# Mutating a nanobody against an Fe/B12 periplasmic-binding protein

The target is an Fe/B12 periplasmic-binding domain-containing protein from a marine sediment metagenome.

Target sequence: MEKIIELEPDLILTLKGMEEAVKEFENFGIAVYTLDANKIENVLEDIEEIGQLTNRVEKAEELTSEMQEKIDEIKTLVADVSDEEKPKVFYMVWNEPIMSAGKGTFINNLIEQVNGINIVAYDDLEGWLVYSLEKLIEHNPDVIIAPKSLAPTSGTITADERFSSIKAVLENRVVVVDDDPVSRIGPRIVEGFKQIAQALYPDIEF

Starting nanobody (VHH): EVQLVESGGGLVQAGGSLRLSCVASGITIGGNLLAWYRQPPGNERDWVATIFEGNTNYADSVKGRFTVSRDNAKNTLYLQMNSLEPEDTATYYCWDRYYRIWGQGTLVTVSS

Folding the sequences together gives this model.
């Protein structure tokens, strides 16, 4: 609370789940907008709503139009990927225990938007969850993606003997992405989307 | 300064309960992957529970007895431990993945 008040803002942006922590700011006449994005489209909606709340509608619409254009360009490049060519993907958010993202997560939305097969969602699992090493090996994904917060380099994963038989490891398809661009909220989401797309399709220029 | 500080440990009889707290300062814990680990005397650190994006996960040895929760208004992670057994004796640590920081730990001793 003290840090937010020190900023003396007309508007506070908060994450879903923080509503109680910032609720008393509304009593001081400070507007509070909760960011809640499970899909890339929700990020654009949040930006437009912030534009309304800050009386910057034209600027917000300019930004979201530019972002949408870049998103559409990425999707067009992979639109014709056949079902047989869709890469199987595992997003490793943590390795001890092994954790990943299923249905309803932002990461799953990004993977599916570029025609990847998220093996955790394919198992019909939801949310952020602990995943079985045995199932991970059985699925044998084509690509493993990990955030820098877990894996400063791909060596964190490729050197782990638990994963040594996985196709992604054997073929050097372990890709580290920035945490911030693949976080749920912000204009930088287009960079995160591009990183996911590039990880799945190394031979395409995004 | 960025810190995680655990508290609430102590000596408890088997069958008893304790609630551990992990207070964060210098960071906001909402939305981060947060976890509890424990280190039994003379053994390696074991995973206990994780909370991330409203999802909770538990080690099999504590399912049904332990509950992880978060109070964003107090910037605090909790571990409610019920039906404690002597095997739960350990130093308990909280962990924040994004900032890559551990707390200093709080000792729980469960006596028979």
């Amino acid at each position: 609370m003290e840090k937010i008040i020190e900023l003396e803002p007309d508007l506070i942006l908060t994450l879903k789940g923080m509503e109680e922590a910032v609720k008393e700011f509304e009593n001081f006449g400070i507007a509070v907008y909760t960011l809640d994005a499970n899909k890339i489209e929700n990020v654009l909606e949040d930006i437009e709503e912030i534009g309304q709340l800050t009386n910057r509608v034209e600027k917000a619409e300019e930004l979201t139009s530019e972002m949408q254009e870049k998103i559409d360009e990425i999707k067009t490049l992979v639109a014709d990927v056949s079902d047989e060519e869709k890469p199987k993907v595992f997003y490793m958010v943590w390795n001890e225990p092994i954790m990943s993202a299923g249905k309803g997560t932002f990461i799953n939305n990004l993977i599916e938007q570029v025609n990847g097969i998220n093996i955790v969602a394919y198992d019909d699992l939801e949310g952020w969850l602990v995943y079985s090493l045995e199932k991970l090996i059985e699925h044998n994904p084509d690509v493993i993606i990990a955030p820098k917060s877990l894996a400063p380099t791909s060596g964190t994963i490729t050197a782990d003997e638990r994963f040594s038989s996985i196709k992604a490891v054997l073929e050097n398809r372990v890709v580290v992405v920035d945490d911030d661009p693949v976080s749920r909220i912000g204009p930088r989401i287009v960079e995160g989307f591009k990183q996911i797309a590039q990880a799945l399709y190394p031979d395409i220029e995004f | 300064e960025v810190q995680l500080v655990e508290s609430g440990g102590g000596l408890v009889q088997a069958g008893g309960s304790l609630r551990l707290s992990c207070v964060a300062s210098g960071i906001t814990i909402g939305g981060n992957l947060l976890a509890w680990y424990r280190q039994p005397p003379g053994n390696e650190r074991d995973w206990v529970a994780t909370i991330f994006e409203g999802n909770t996960n538990y080690a099999d040895s504590v399912k049904g007895r332990f509950t992880v929760s978060r109070d964003n208004a107090k910037n605090t992670l909790y571990l409610q431990m019920n039906s404690l057994e002597p095997e739960d004796t350990a130093t308990y640590y909280c962990w924040d993945r994004y900032y890559r920081i551990w707390g200093q730990g709080t000792l729980v001793t469960v006596s028979s």

The site includes the target's strand residues Val93, Trp94, Met99 and Trp128 through Val130, along with loop residues such as Pro97, Ser149 and Pro152. The nanobody meets it with all three complementarity-determining regions (CDRs) and part of its framework. Numbering runs sequentially along each chain.

All structures and binding outcomes here are computed, not measured. Each variant is built from and compared with the parent, the best design so far.

## Thr50 to Met, Phe52 to Met and Glu53 to Ile

Under these CDR2 mutations, the interface is predicted to become much weaker. In the parent, Thr50 rests against target Met99, Phe52 and Glu53 lie against target Trp128, and Glu53 forms a salt bridge with target Arg184. The variant cannot be placed reliably, and no single mutation can be blamed.

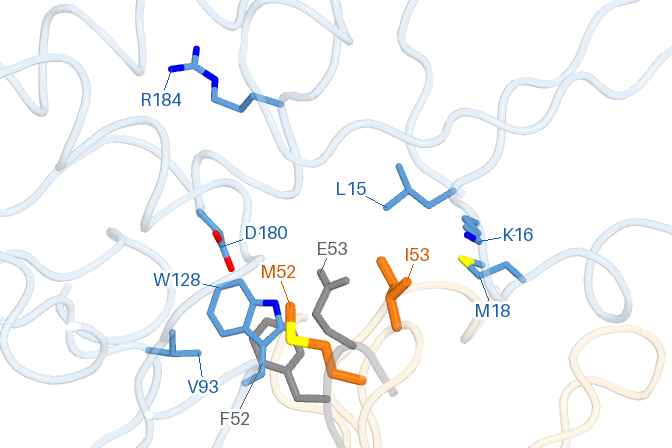
Glu53 to Ile and Phe52 to Met, with old side chains gray, new ones orange and target residues, including Trp128 and Arg184, blue. The close-ups each come from a single predicted structure, whose polar contacts are dashed; the text counts only contacts that most of the models share.

## Arg100 to Lys

With Arg100 to Lys in place, predicted binding stays about level, so the parent is kept. This CDR3 arginine hydrogen-bonds to the target backbone at Lys148 and Ser149 and touches Pro152. Lysine engages only Ser149, but another flexible, positive hydrogen-bond donor apparently suffices.

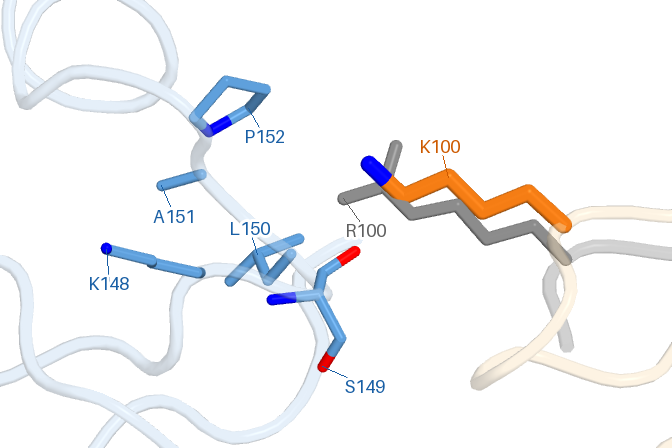
Arg100 to Lys beside target Lys148, Ser149 and Pro152.

## Glu53 to Arg

When Glu53 to Arg is applied, modelled binding should persist essentially unchanged, and glutamate stays. Arginine still lies against target Trp128 and trades the salt bridge with Arg184 for one with Asp180, while nanobody Leu33 loses target Met99. Having partners of both signs nearby may explain the tolerance for charge reversal.

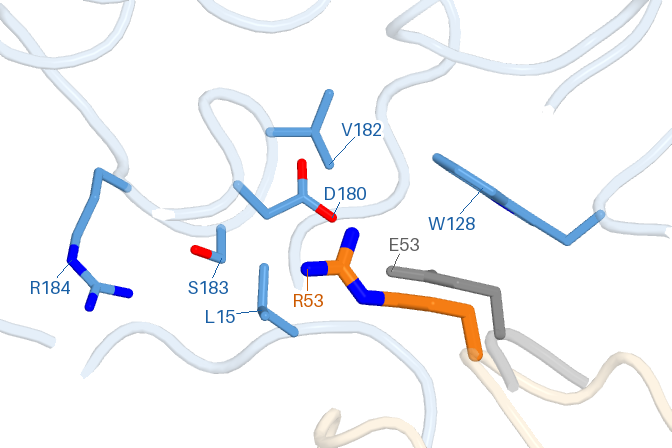
Glu53 to Arg near target Trp128, Asp180 and Arg184.

## Asn57 to His

Predicted binding for the Asn57 to His variant is lower than for the parent. This CDR2 asparagine hydrogen-bonds to the target backbone at Trp128 and Val130 and touches Leu129 and Val130. The variant's position is uncertain, but a ring may not reproduce the amide's fit along the strand.

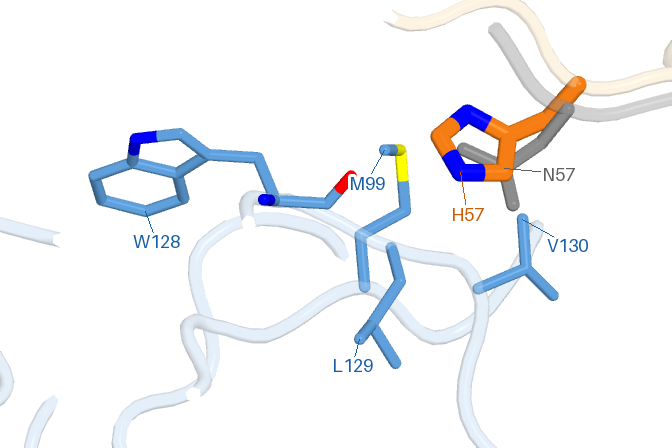
Asn57 to His beside target Trp128, Leu129 and Val130.

## Arg100 to Tyr

Under Arg100 to Tyr, the interface is expected to become much weaker. No dependable binding arrangement emerges. Arginine offers a positive tip to the target backbone at Lys148 and Ser149, which a stiff, neutral ring probably cannot imitate, even with a hydroxyl.

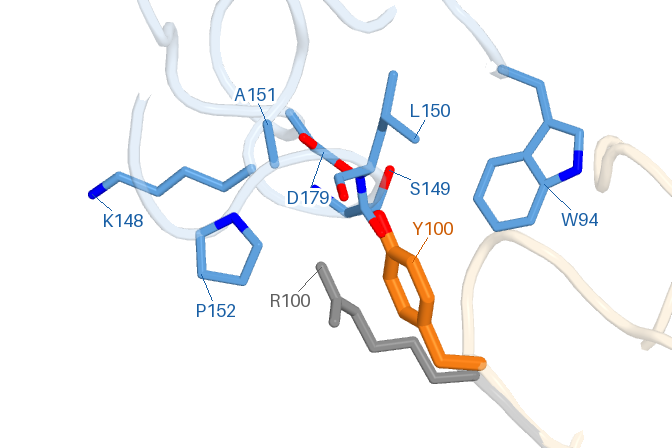
Arg100 to Tyr, laid onto the parent's pose, near target Lys148, Ser149 and Pro152.

## Arg97 to Gly

With Arg97 to Gly in place, predicted binding falls. This CDR3 arginine hydrogen-bonds to the backbone of target Val93 and lies along Trp94. Glycine removes the side chain and may loosen the loop, though the model is too uncertain to show its contacts.

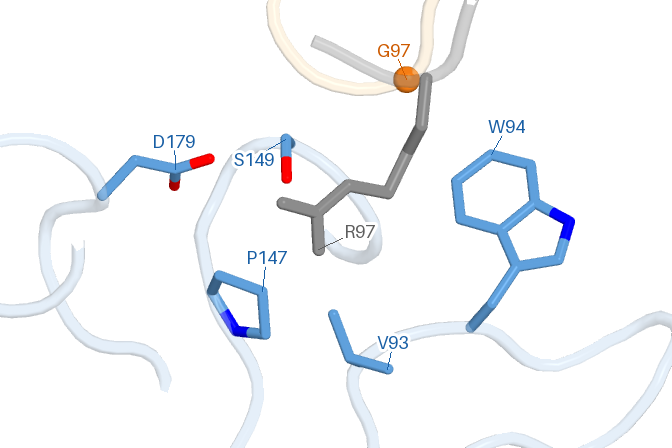
Arg97 to Gly beside target Val93 and Trp94.

## Arg100 to Trp

When Arg100 to Trp is applied, modelled contact with the target should weaken sharply. The variant has no reliable placement. Tryptophan is large and can donate a hydrogen bond, so those properties alone seem unable to replace arginine at the target's Ser149 loop.

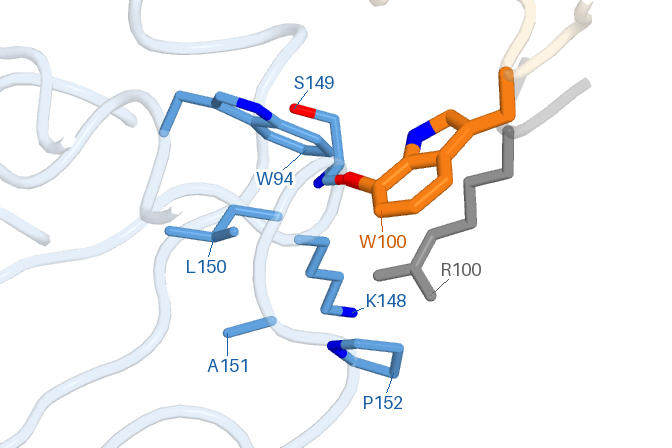
Arg100 to Trp near target Lys148, Ser149 and Pro152.

## Asn55 to Ser

Computed binding for the Asn55 to Ser variant is higher, making it the new parent. In CDR2, serine keeps asparagine's packing and backbone hydrogen bond with target Trp128 but gives up Gly127. Nanobody Glu53 gains a hydrogen bond to target Trp128, while nanobody Leu33 loses target Met99. The smaller side chain may let CDR2 settle more comfortably.

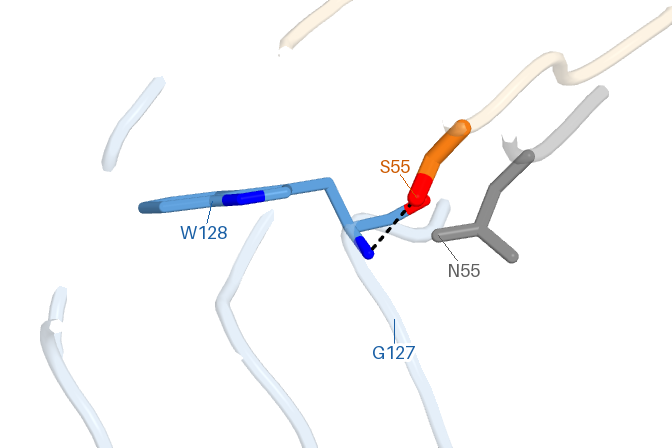
Asn55 to Ser beside target Gly127 and Trp128.

## Ser55 to Leu

Under Ser55 to Leu, the predicted interface becomes much weaker. Serine hydrogen-bonds to the backbone of target Trp128, whereas leucine's contacts cannot be assigned. Its branched, nonpolar side chain may be a poor match for that polar backbone.

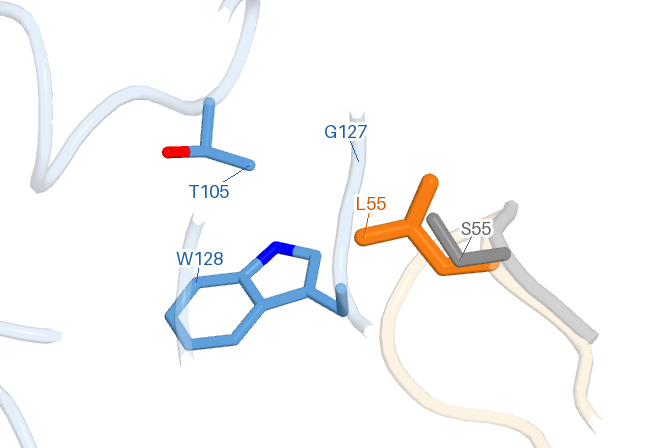
Ser55 to Leu, laid onto the parent's pose, near target Gly127 and Trp128.

## Arg100 to Leu

With Arg100 to Leu in place, computed binding falls steeply. In this parent, arginine bonds to the target backbone at Ser149 and Leu150 and touches Pro152. Leucine yields no trustworthy complex. Taken with lysine, tyrosine and tryptophan, this suggests a preference for flexible, positive side chains.

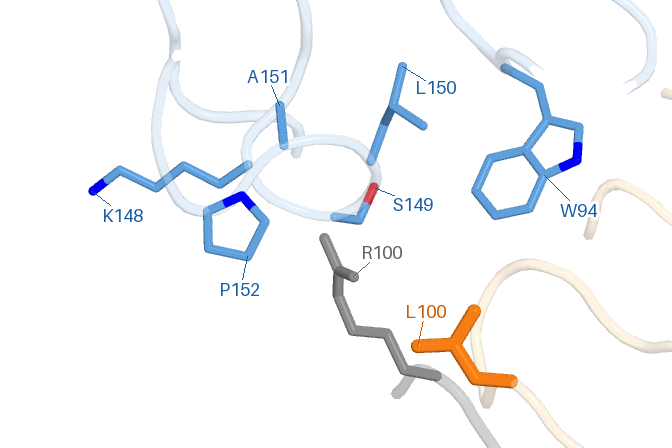
Arg100 to Leu near target Ser149, Leu150 and Pro152.

## Thr50 to Asn, Asn57 to Asp and Arg97 to Glu

When these mutations are applied, binding is predicted to weaken greatly. The parent's Thr50 meets target Met99, and its Asn57 bonds to the target's Trp128 strand. Its Arg97 now reaches target Ser149 and Asp179 as well as Val93 and Trp94. Glutamate could repel Asp179, but the variant's placement is unresolved and the three effects cannot be separated.

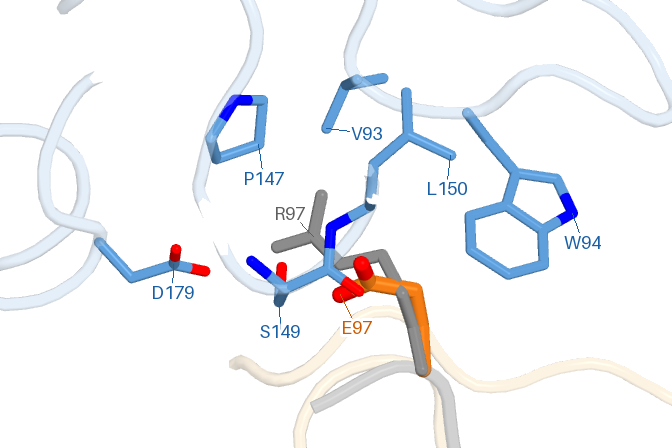
Arg97 to Glu, laid onto the parent's pose, near target Trp94, Ser149 and Asp179.

## Ser55 to Trp

Predicted binding for the Ser55 to Trp variant is about level with the parent, which is kept. Tryptophan gives up the backbone hydrogen bond but spreads across target Glu126, Gly127 and Trp128. Nanobody Asn72 loses target Met18, and Arg97 loses its salt bridge to target Asp179. Broader packing may offset these losses.

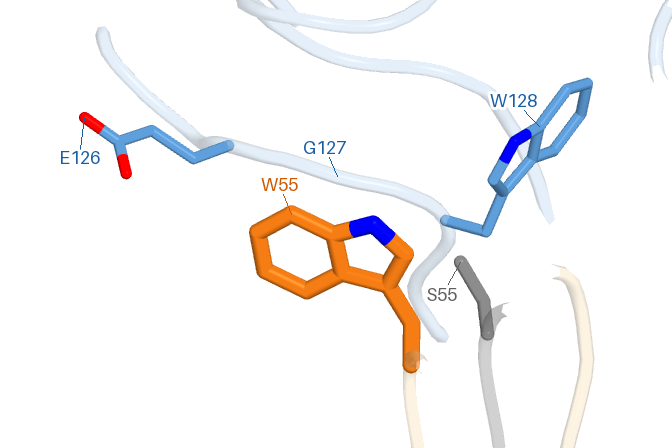
Ser55 to Trp beside target Glu126, Gly127 and Trp128.

## Thr50 to Val

Under Thr50 to Val, the interface is predicted to become much stronger, and this variant becomes the parent. Valine swaps threonine's hydroxyl for a methyl, keeping target Met99 and adding Pro97. That nonpolar patch probably prefers a hydrocarbon of similar shape. Nanobody Leu33 also gains target Trp94, although framework Asp46 comes close to the like-charged target Glu96.

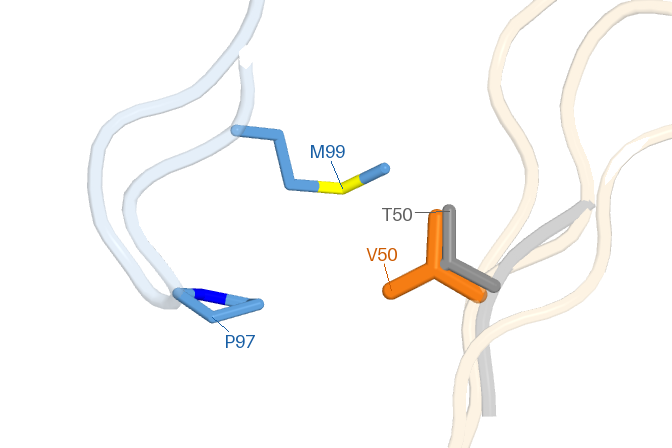
Thr50 to Val beside target Pro97 and Met99.

## Glu53 to Gln

With Glu53 to Gln in place, modelled binding stays roughly level, so glutamate remains. Glutamine loses the salt bridge with target Arg184 but hydrogen-bonds to Trp128 while still lying against it. A charge here appears dispensable.

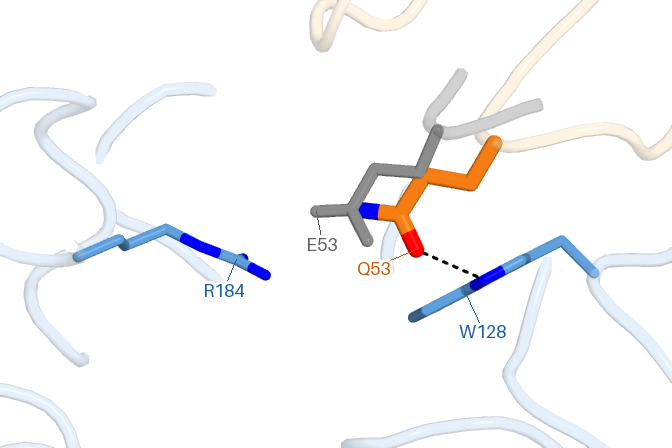
Glu53 to Gln near target Trp128 and Arg184.

## Arg97 to Asp

When Arg97 to Asp is applied, contact with the target is expected to weaken sharply. Aspartate still touches target Trp94 but loses the hydrogen bonds to Val93 and Ser149 and the salt bridge with Asp179. Nanobody Arg100 also loses its bond to target Leu150. Short reach and negative charge plausibly both contribute.

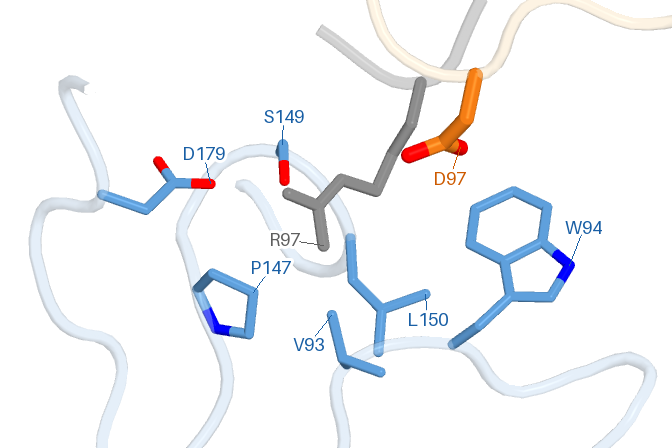
Arg97 to Asp near target Val93, Trp94, Ser149 and Asp179.

## Gly30 to Glu, Ser55 to Asp and Tyr98 to Met

Predicted binding for this variant is higher than for the parent, and all three mutations carry forward. In CDR1, Glu30 reaches target Met18, where glycine has no consistent contact. Asp55 preserves serine's packing and backbone bond with target Trp128. In CDR3, Met98 rests on target Asp179, whereas tyrosine rests on Pro181. Nanobody Arg97 loses its salt bridge to Asp179. The gain cannot be assigned to any one mutation.

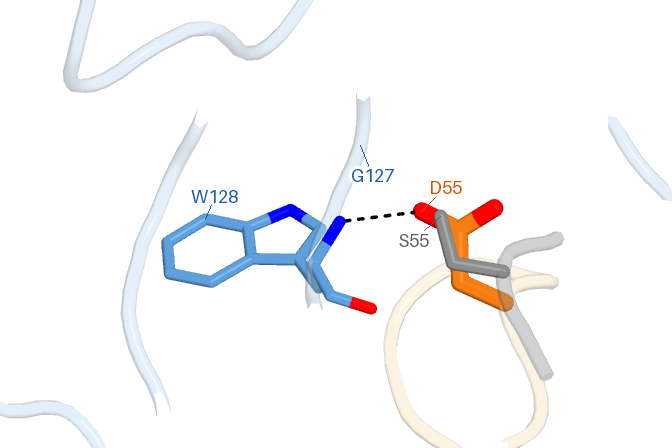
Ser55 to Asp beside target Gly127 and Trp128.

## Leu33 to Ile

Under Leu33 to Ile, the computed interface becomes much weaker. This CDR1 residue shifts from target Trp94 to Val93, against which nanobody Arg97 now also packs. Nanobody Phe52, Met98 and Arg100 lose their packing with target Val93, Asp179 and Pro152, respectively. Branching closer to the backbone seems to disturb the fit well beyond the mutated residue.

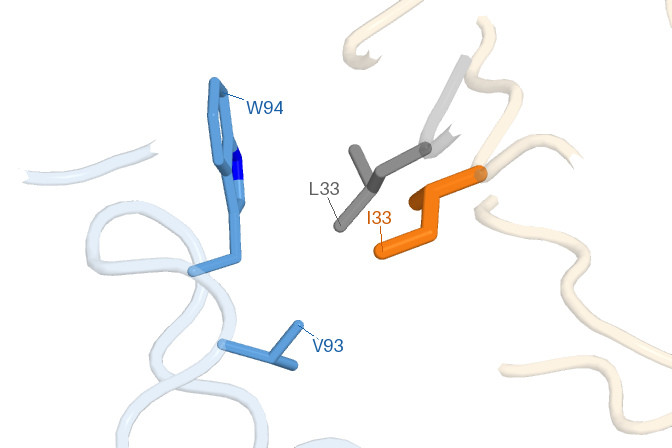
Leu33 to Ile beside target Val93 and Trp94.

## Asp55 to Gln

With Asp55 to Gln in place, predicted binding falls steeply. Glutamine retains the hydrogen bond to the backbone of target Trp128, but its packing moves from Trp128 to Gly127. That shift may matter, though the contacts do not fully explain so large a drop.

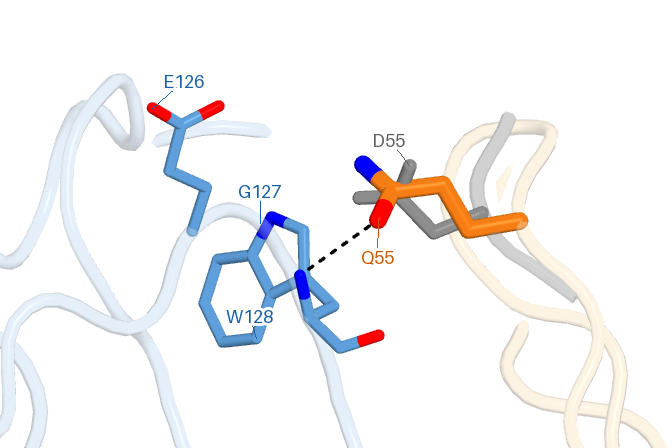
Asp55 to Gln near target Glu126, Gly127 and Trp128.

## The final design and what the target favors

The best design combines Gly30 to Glu, Thr50 to Val, Asn55 to Asp (by way of serine) and Tyr98 to Met. Its interface is modelled with confidence, and its predicted binding is far better than that of the starting nanobody.

Final sequence: EVQLVESGGGLVQAGGSLRLSCVASGITIEGNLLAWYRQPPGNERDWVAVIFEGDTNYADSVKGRFTVSRDNAKNTLYLQMNSLEPEDTATYYCWDRMYRIWGQGTLVTVSS

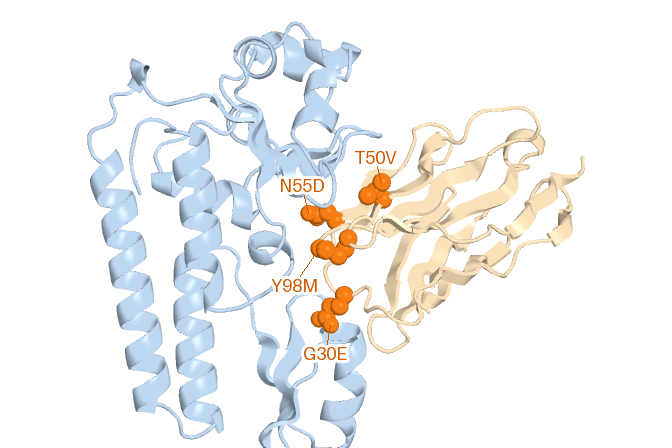
The final complex, with the target pale blue, the nanobody pale orange and side chains that differ from the start as orange spheres.

The predictions favor a binder that gathers around target Trp94 and Trp128. Nanobody Leu33, Tyr37, Trp95 and Arg97 meet the first, and Phe52, Glu53, Asp55 and Asn57 meet the second. The clearest single gain comes from a small nonpolar side chain, valine, at position 50, facing target Pro97 and Met99.

They also favor leucine at nanobody position 33, asparagine at 57, arginine at 97, and arginine or lysine at 100. Position 55 does well when it stays packed against target Trp128, whether as a short polar serine or aspartate or as a broad tryptophan. Position 53 accepts long polar side chains of either charge or none.

The substitutions the predictions disfavor are isoleucine at 33, leucine or glutamine at 55, histidine at 57, glycine or aspartate at 97, and aromatic or nonpolar residues at 100.